Nanobody replacements against a baseplate assembly protein

The target was a baseplate assembly protein from Gammaproteobacteria: MHGVDRYSGRVLDDVEHVKQSIKDILTTPIGTRVQLRAYGSRLFEYIDKPMNNENVIQIILASAEAIDTWEPRVKLTRVLPTVSDSGRLNIDVEFTYQPNGKPAQLRGVML

The starting nanobody, numbered sequentially along its chain, was: EVQLAESGGGLVEPGGSLRLSCAASGRNLRINLMGWGRQAPGKQRELVATIAEDGSTKYVDSVKGRFTISRDNAKNTVYLQMNSLKPEDTAVYYCNAIYQTRGGTLSFSWGQGTQVTVSS

Co-folded model of the target and the binder:
Amino acid sequence: MHGVDRYSGRVLDDVEHVKQSIKDILTTPIGTRVQLRAYGSRLFEYIDKPMNNENVIQIILASAEAIDTWEPRVKLTRVLPTVSDSGRLNIDVEFTYQPNGKPAQLRGVML
Amino acid sequence: EVQLAESGGGLVEPGGSLRLSCAASGRNLRINLMGWGRQAPGKQRELVATIAEDGSTKYVDSVKGRFTISRDNAKNTVYLQMNSLKPEDTAVYYCNAIYQTRGGTLSFSWGQGTQVTVSS
């Protein structure tokens, strides 16, 4: 864990960097990052499948597993998958940002 | 929206037992899966046990044979019976649920957690 001073030395509390990290984790298929092949999520296994309860449950569990594994500054509290107007998988995430203990949310993670 | 109320945590000696309870409540709520996770100090949260609507269960290997999850569907309540407790079971235990509200959309929530401490 390292801080990067951007303005007032608050980079450690920069929720926007964490939101970008979560988005990157969820949207990167496991095996596609050459120097870190375990990184990412298995969500892409489910994007072509029917949105029945069984597959949605797997989408939720895959999201929680990926965030818990790769973004330790976050304590995940809620995951809400939906299908967008265009038919794409959308994931909304609620979490506690652990450095300051405050709730935050990330909406609109499209796959 | 769901409210998850955990109870039953506490301090127990090694080899002892505790029973955790979690009640799910909300308007027009159907619970597809309930479960427990835990977060030990300095570690990431891990899933411990789940139970589906049909009664099927799943456990992480470290608790098999010692922990039993069960469900009272009439009360939307899940229980975790924890036997032969070890110091490494010390953690905040979080209830979780995958549920539907009116409109059919599945959502997932964690509860607030209950502390379990295993020490002499």

All structures and changes in binding below were predicted by computation, and none was checked by measurement.

Trial 1. The predicted interaction between the target and the p.Phe108Val variant suffered relative to the starting design, which served as the template (the best design so far). In the binder's CDR3, Phe108 had rested against Ile60 on a target helix. With valine, the binder could not be placed reliably. A short, branched side chain may have been unable to reach that hydrophobic surface.

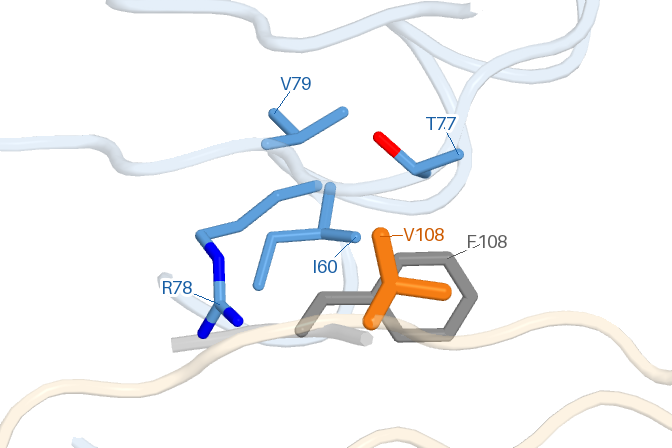
The p.Phe108Val replacement with target Ile60, Thr77, Arg78 and Val79, showing the old side chain in gray, the new one in orange and target residues in blue. Dashes in these pictures mark polar contacts in a single prediction; only those that persist from model to model count as bonds in the text.

Trial 2. In the model, p.Leu106Phe rendered the binder less sticky toward the target. Leu106, also in CDR3, had made a hydrophobic contact with target Val56. The variant had no dependable binding arrangement, so there were no new contacts to explain the decline.

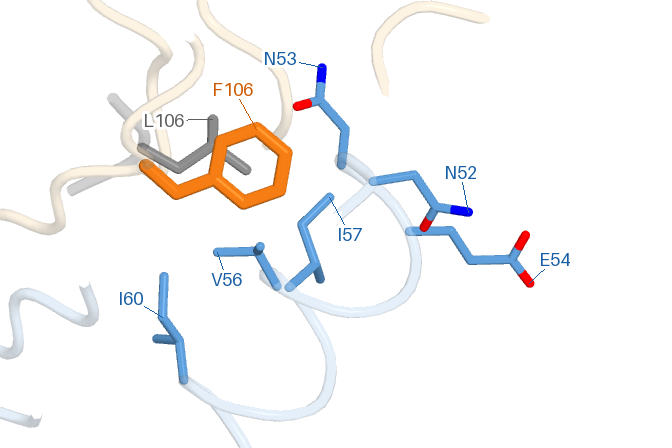
The p.Leu106Phe variant laid onto the template's pose, near target Asn53, Val56 and Ile57.

Trial 3. Within the binder, p.Gln100Asn/p.Ser107Ile did not appreciably alter predicted affinity. In CDR3, Gln100 had grazed target Asn53, and asparagine made no lasting contact. Ile107 gave up serine's hydrogen bond to target Arg78 and instead lay against Arg78 and Leu80 on a target strand, while binder Thr105 also reached Leu80. The added packing may have offset the lost bond. The template stayed as it was.

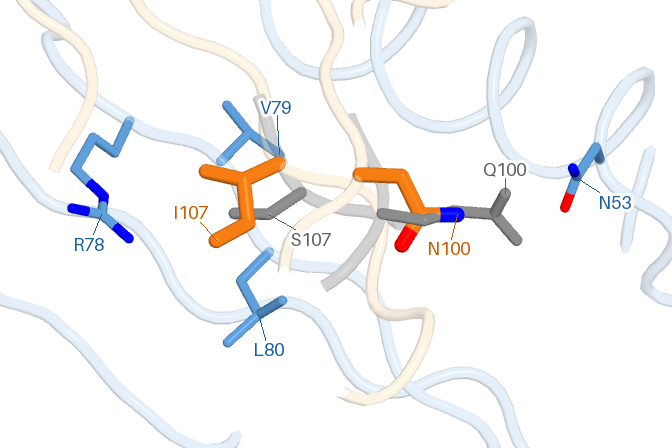
The p.Gln100Asn/p.Ser107Ile replacements with target Asn53, Arg78, Val79 and Leu80.

Trial 4. Introducing p.Gln100Ser gave no real shift in computed binding. The shorter serine lost glutamine's faint contact with target Asn53 and found no other steady partner, which suggested that this contact had contributed little.

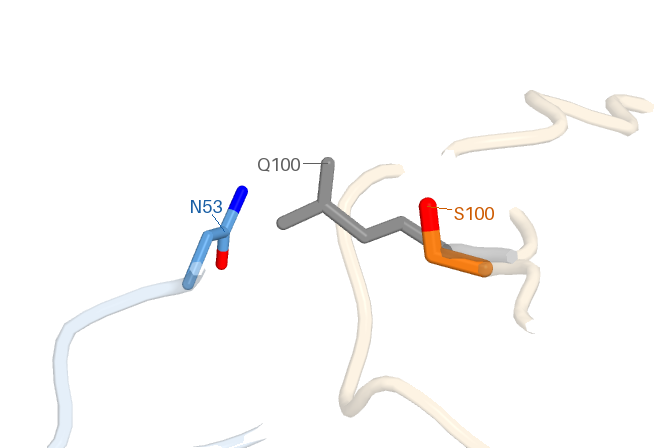
The p.Gln100Ser replacement with target Asn53.

Trial 5. Taken as a pair, p.Leu106Phe/p.Ser107Thr appeared binding-neutral in the prediction. Phe106 spread across target Asn53, Val56 and Ile57, where leucine had met only Val56. Thr107 leaned on target Arg78 in place of serine's hydrogen bond, and binder Gln44 gained a hydrogen bond to the backbone of target Thr69. Since phenylalanine alone had been unfavorable, threonine seemed to compensate for it, though not enough to displace the template.

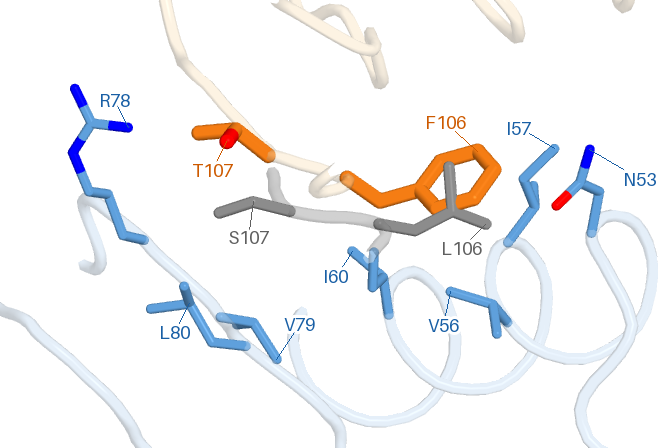
The p.Leu106Phe/p.Ser107Thr replacements with target Asn53, Val56, Ile57 and Arg78.

Trial 6. The modelled interaction between the target and the p.Asn32Ser/p.Tyr99Pro variant suffered. Asn32 in the binder's CDR1 had sat against target Ile57, whereas Tyr99 in CDR3 had no consistent contact. No reliable complex emerged for the variant. Serine may have been too short, or proline may have distorted the CDR3 backbone, but the two effects could not be separated.

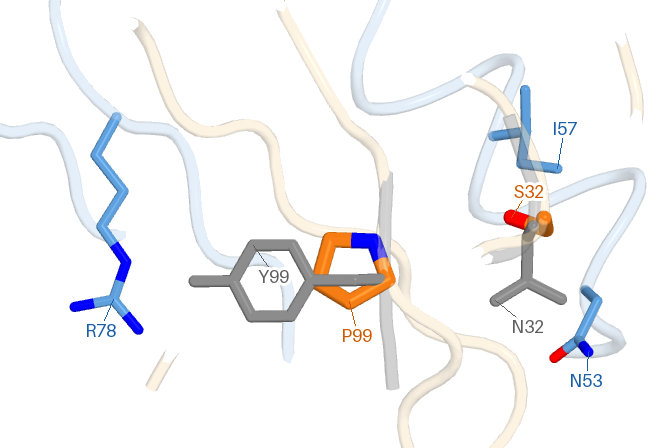
The p.Asn32Ser/p.Tyr99Pro variant laid onto the template's pose, near target Asn53, Ile57 and Arg78.

Trial 7. The p.Gln100Asp/p.Leu106Gln replacements were predicted to make the binder less sticky. Binder Gln100 had brushed target Asn53 and Leu106 had covered target Val56, but the variant's placement was uncertain. Polar glutamine would be a poor partner for valine, and position 100 had tolerated other residues. Still, aspartate added a charge, so either replacement could have been responsible.

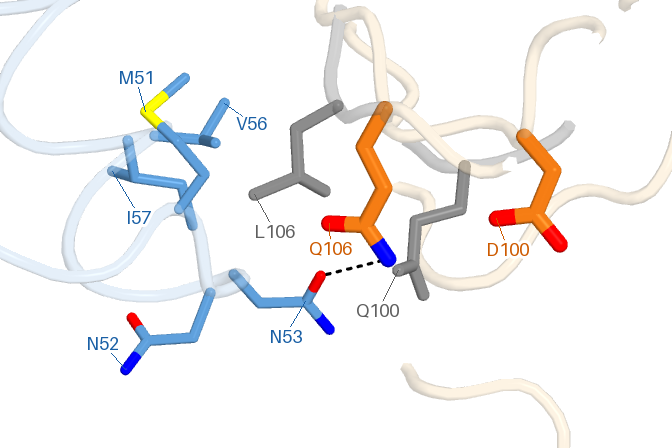
The p.Gln100Asp/p.Leu106Gln replacements with target Asn53, Val56 and Ile57.

Trial 8. Within the binder, p.Phe108Met greatly increased predicted affinity. Methionine kept phenylalanine's contact with target Ile60 and added a backbone-to-backbone hydrogen bond with Val79 on the target strand. Elsewhere, binder Tyr94 gained packing against target Lys75, as did binder Thr105 and Ser107 against target Leu80. A long, flexible side chain plausibly reached the helix while letting the main chain settle against the strand, which a rigid ring or a short valine might not allow. This variant became the template.

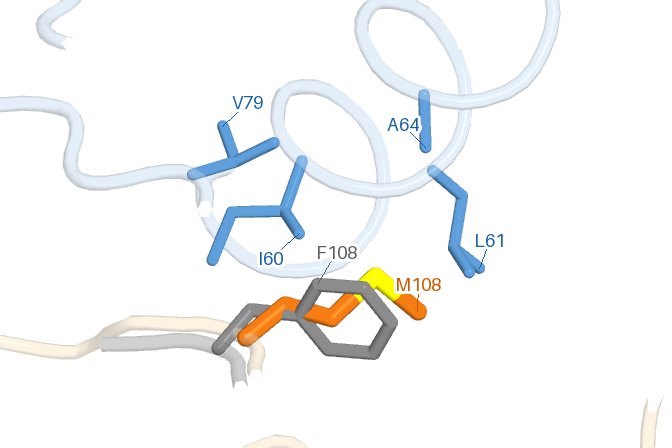
The p.Phe108Met replacement with target Ile60, Leu61, Ala64 and Val79.

Trial 9. Introducing p.Ala52Leu produced essentially no shift in expected binding. Neither residue at this binder CDR2 position held a steady contact with the target, so the extra hydrophobic bulk had no obvious partner. Binder Thr105 lost its contact with target Leu80 at no evident cost, and the template was unchanged.

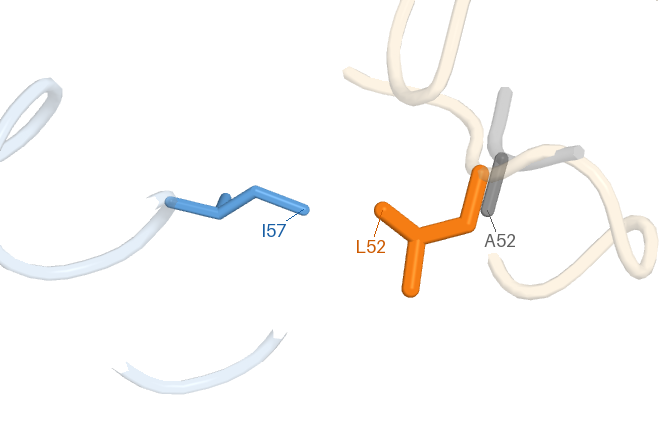
The p.Ala52Leu replacement with target Ile57.

Trial 10. Taken on its own, p.Leu106Val appeared to disfavor binding in the model. In this template, Leu106 touched both Asn53 and Val56 of the target, and valine retained only Val56. Its shorter reach was a likely cause. New contacts from binder Asn32 to target Ile57 and from binder Met108 to target Val79 did not make up the difference.

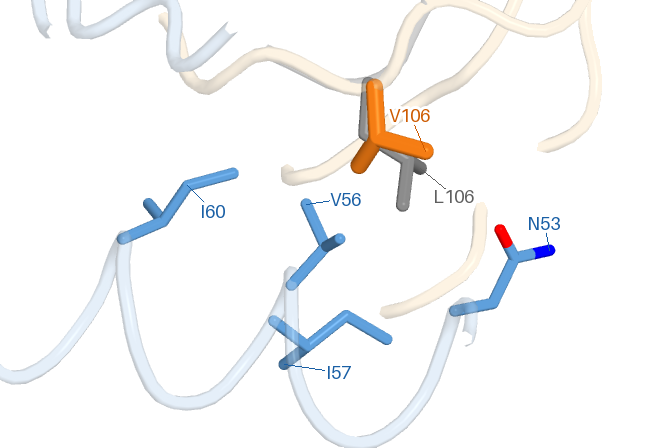
The p.Leu106Val replacement with target Asn53, Val56, Ile57 and Ile60.

Trial 11. The predicted interaction between the target and the p.Asn32Leu/p.Ala52Leu variant benefited. Binder Asn32 had only skimmed target Asn53 and Ile57, whereas leucine nestled against both, giving the isoleucine a nonpolar partner. Binder Leu52 again made no steady contact and had been neutral alone in the same template, so the gain probably came from position 32. Both replacements were carried into the new template.

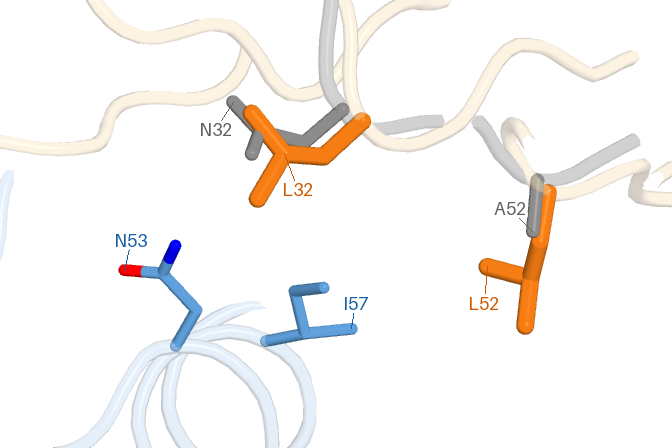
The p.Asn32Leu/p.Ala52Leu replacements with target Asn53 and Ile57.

Trial 12. As modelled, p.Met108Trp rendered the binder far less sticky toward the target. Methionine had contacted target Ile60 and Leu61 while its backbone bonded to Val79. Tryptophan touched target Ile60, Ala64, Leu76 and Val79, but the backbone bond disappeared, and both it and binder Ile98 were out of contact with Leu61. The bulky indole probably wedged the main chain away from the strand, a loss that broader packing could not repay.

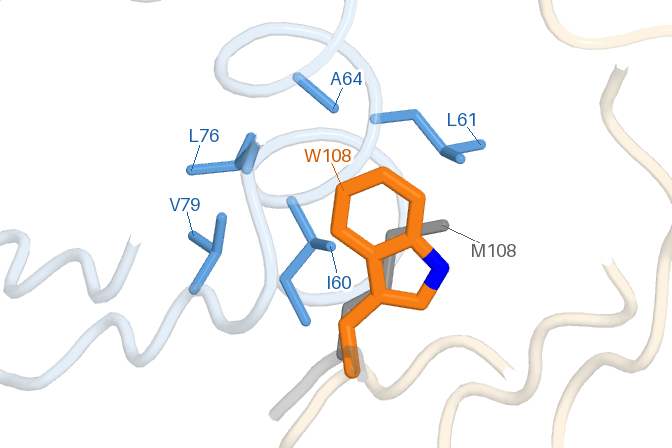
The p.Met108Trp replacement with target Ile60, Leu61, Ala64, Leu76 and Val79.

Trial 13. Within the binder, p.Leu32Phe/p.Ser109Asn left computed affinity about the same. Phe32 kept leucine's contact with target Asn53 but lost Ile57. In CDR3, Asn109 lay against target Arg78, where serine had only grazed Thr77 and Arg78. Binder Leu106 also reached target Ile57, and binder Ser107 hydrogen-bonded to the backbone of target Val79. Gains and losses may have cancelled, and neither replacement was kept.

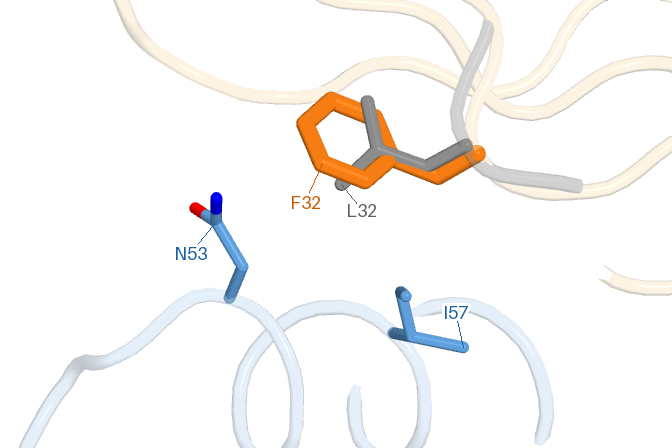
The p.Leu32Phe replacement with target Asn53 and Ile57.

Trial 14. Introducing p.Leu33Tyr/p.Tyr99Arg brought no clear shift in predicted binding. In CDR1, Leu33 had lightly touched target Ile57 and Leu61. Tyrosine made fuller contact with Leu61, but binder Ile98 lost its own contact there, so one partner may simply have replaced another. Binder Arg99 dropped tyrosine's marginal contact with target Arg78, as might be expected of like charges. The template stood.

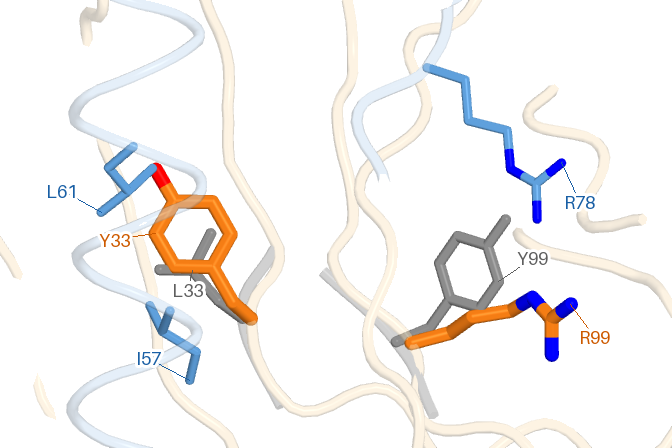
The p.Leu33Tyr/p.Tyr99Arg replacements with target Ile57, Leu61 and Arg78.

Trial 15. By itself, p.Leu106Trp appeared binding-neutral in the calculation. Leucine had rested on target Asn53 and Val56. Tryptophan covered target Met51, Asn52 and Val56 and hydrogen-bonded to Asn53, while binder Met108 gained packing against target Val79. There was evidently room for a large ring, so bulk alone was unlikely to explain trial 2. The contacts did not reveal why no gain followed, and leucine stayed.

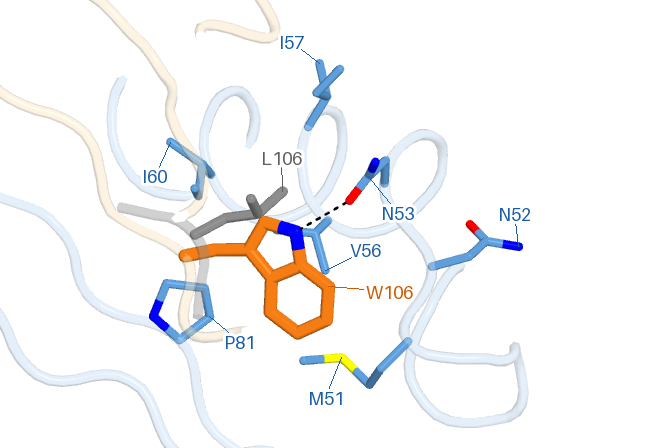
The p.Leu106Trp replacement with target Met51, Asn52, Asn53 and Val56.

Trial 16. The modelled interaction between the target and the p.Leu33Arg variant was largely unaffected. Of leucine's two faint contacts, with target Ile57 and Leu61, arginine kept only the latter. Binder Tyr99 gained a hydrogen bond to target Arg78, while binder Leu32 and Ile98 came away from target Ile57 and Ile60, respectively, and binder Arg45 lost its salt bridge with target Asp68. The contacts did not explain why these losses cost so little. The replacement was not kept.

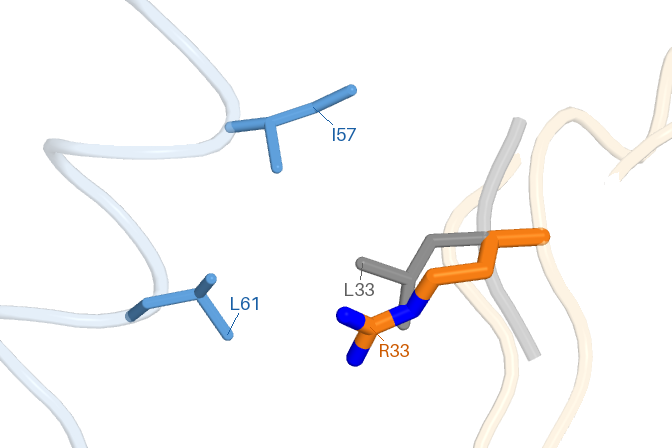
The p.Leu33Arg replacement with target Ile57 and Leu61.

Trial 17. In the prediction, p.Ser107Ala rendered the binder stickier toward the target. Both serine and alanine sat against target Leu80, and binder Tyr99 gained a hydrogen bond to target Arg78. Serine no longer made its original hydrogen bond in this template, so removing its hydroxyl may have relieved the cost of holding an unpaired polar group beside leucine. This variant became the template.

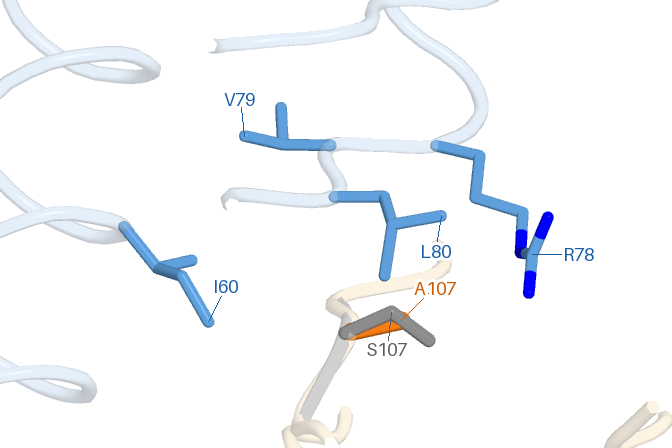
The p.Ser107Ala replacement with target Ile60, Arg78, Val79 and Leu80.

Trial 18. Introducing p.Ser109Thr yielded no appreciable shift in computed binding. Serine had only brushed target Thr77 and Arg78, whereas threonine hydrogen-bonded to the Thr77 backbone. Meanwhile, binder Trp110 lost its own backbone bond to that residue. This looked like an even exchange, and serine was retained.

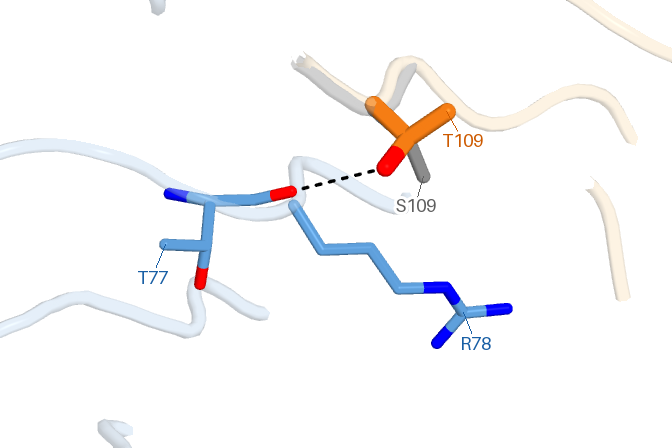
The p.Ser109Thr replacement with target Thr77 and Arg78.

The best design overall came from trial 17, carried p.Asn32Leu/p.Ala52Leu/p.Ser107Ala/p.Phe108Met, and was predicted to bind far better than the starting nanobody, with a confidently modelled interface. Its sequence was: EVQLAESGGGLVEPGGSLRLSCAASGRNLRILLMGWGRQAPGKQRELVATILEDGSTKYVDSVKGRFTISRDNAKNTVYLQMNSLKPEDTAVYYCNAIYQTRGGTLAMSWGQGTQVTVSS

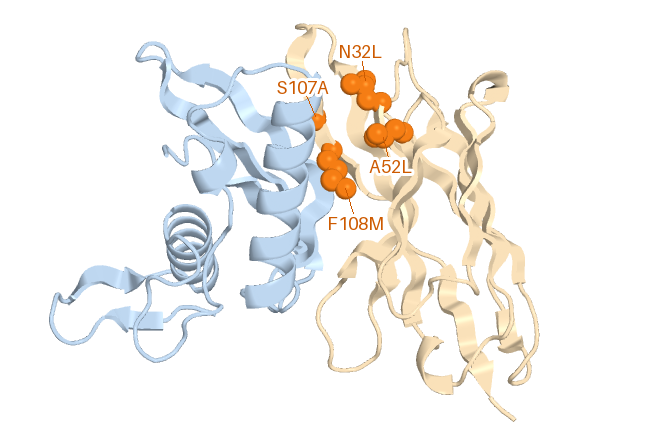
The whole final complex, with the target in pale blue, the binder in pale orange and the side chains that differ from the start as orange spheres.

Overall, the predictions favored a binder that covered the target's hydrophobic helix face (Val56, Ile57, Ile60, Leu61 and Ala64) while pairing its backbone with the strand at Thr77 and Val79. Binder position 108 mattered most, and flexible methionine served both purposes. Along the helix, the preferred binder residues were leucine at 32, against target Asn53 and Ile57, and a hydrophobic side chain with at least leucine's reach at 106, although aromatics there brought no gain. At 107, small, nonpolar alanine suited target Leu80. Binder Leu52 was probably a passenger.

Unchanged binder residues supplied the rest of the modelled interface. Ile98 covered target Ile57, Ile60 and Leu61, while framework Trp110 spanned helix and strand and bonded to the backbone of target Thr77. Around them, binder Arg45 and Glu1 formed salt bridges with target Asp68 and Arg78, respectively, binder Tyr94 and Tyr99 hydrogen-bonded to target Lys75 and Arg78, and binder Gln44 lay against target Asp68 and Thr69.

The predictions argued against valine and especially tryptophan at binder position 108, and against valine or an unaccompanied change to phenylalanine at 106. They also disfavored p.Asn32Ser/p.Tyr99Pro and p.Gln100Asp/p.Leu106Gln, though only as pairs. Extra contacts alone often brought nothing, and the favored side chains were nonpolar ones that fitted while leaving the backbone pairing intact.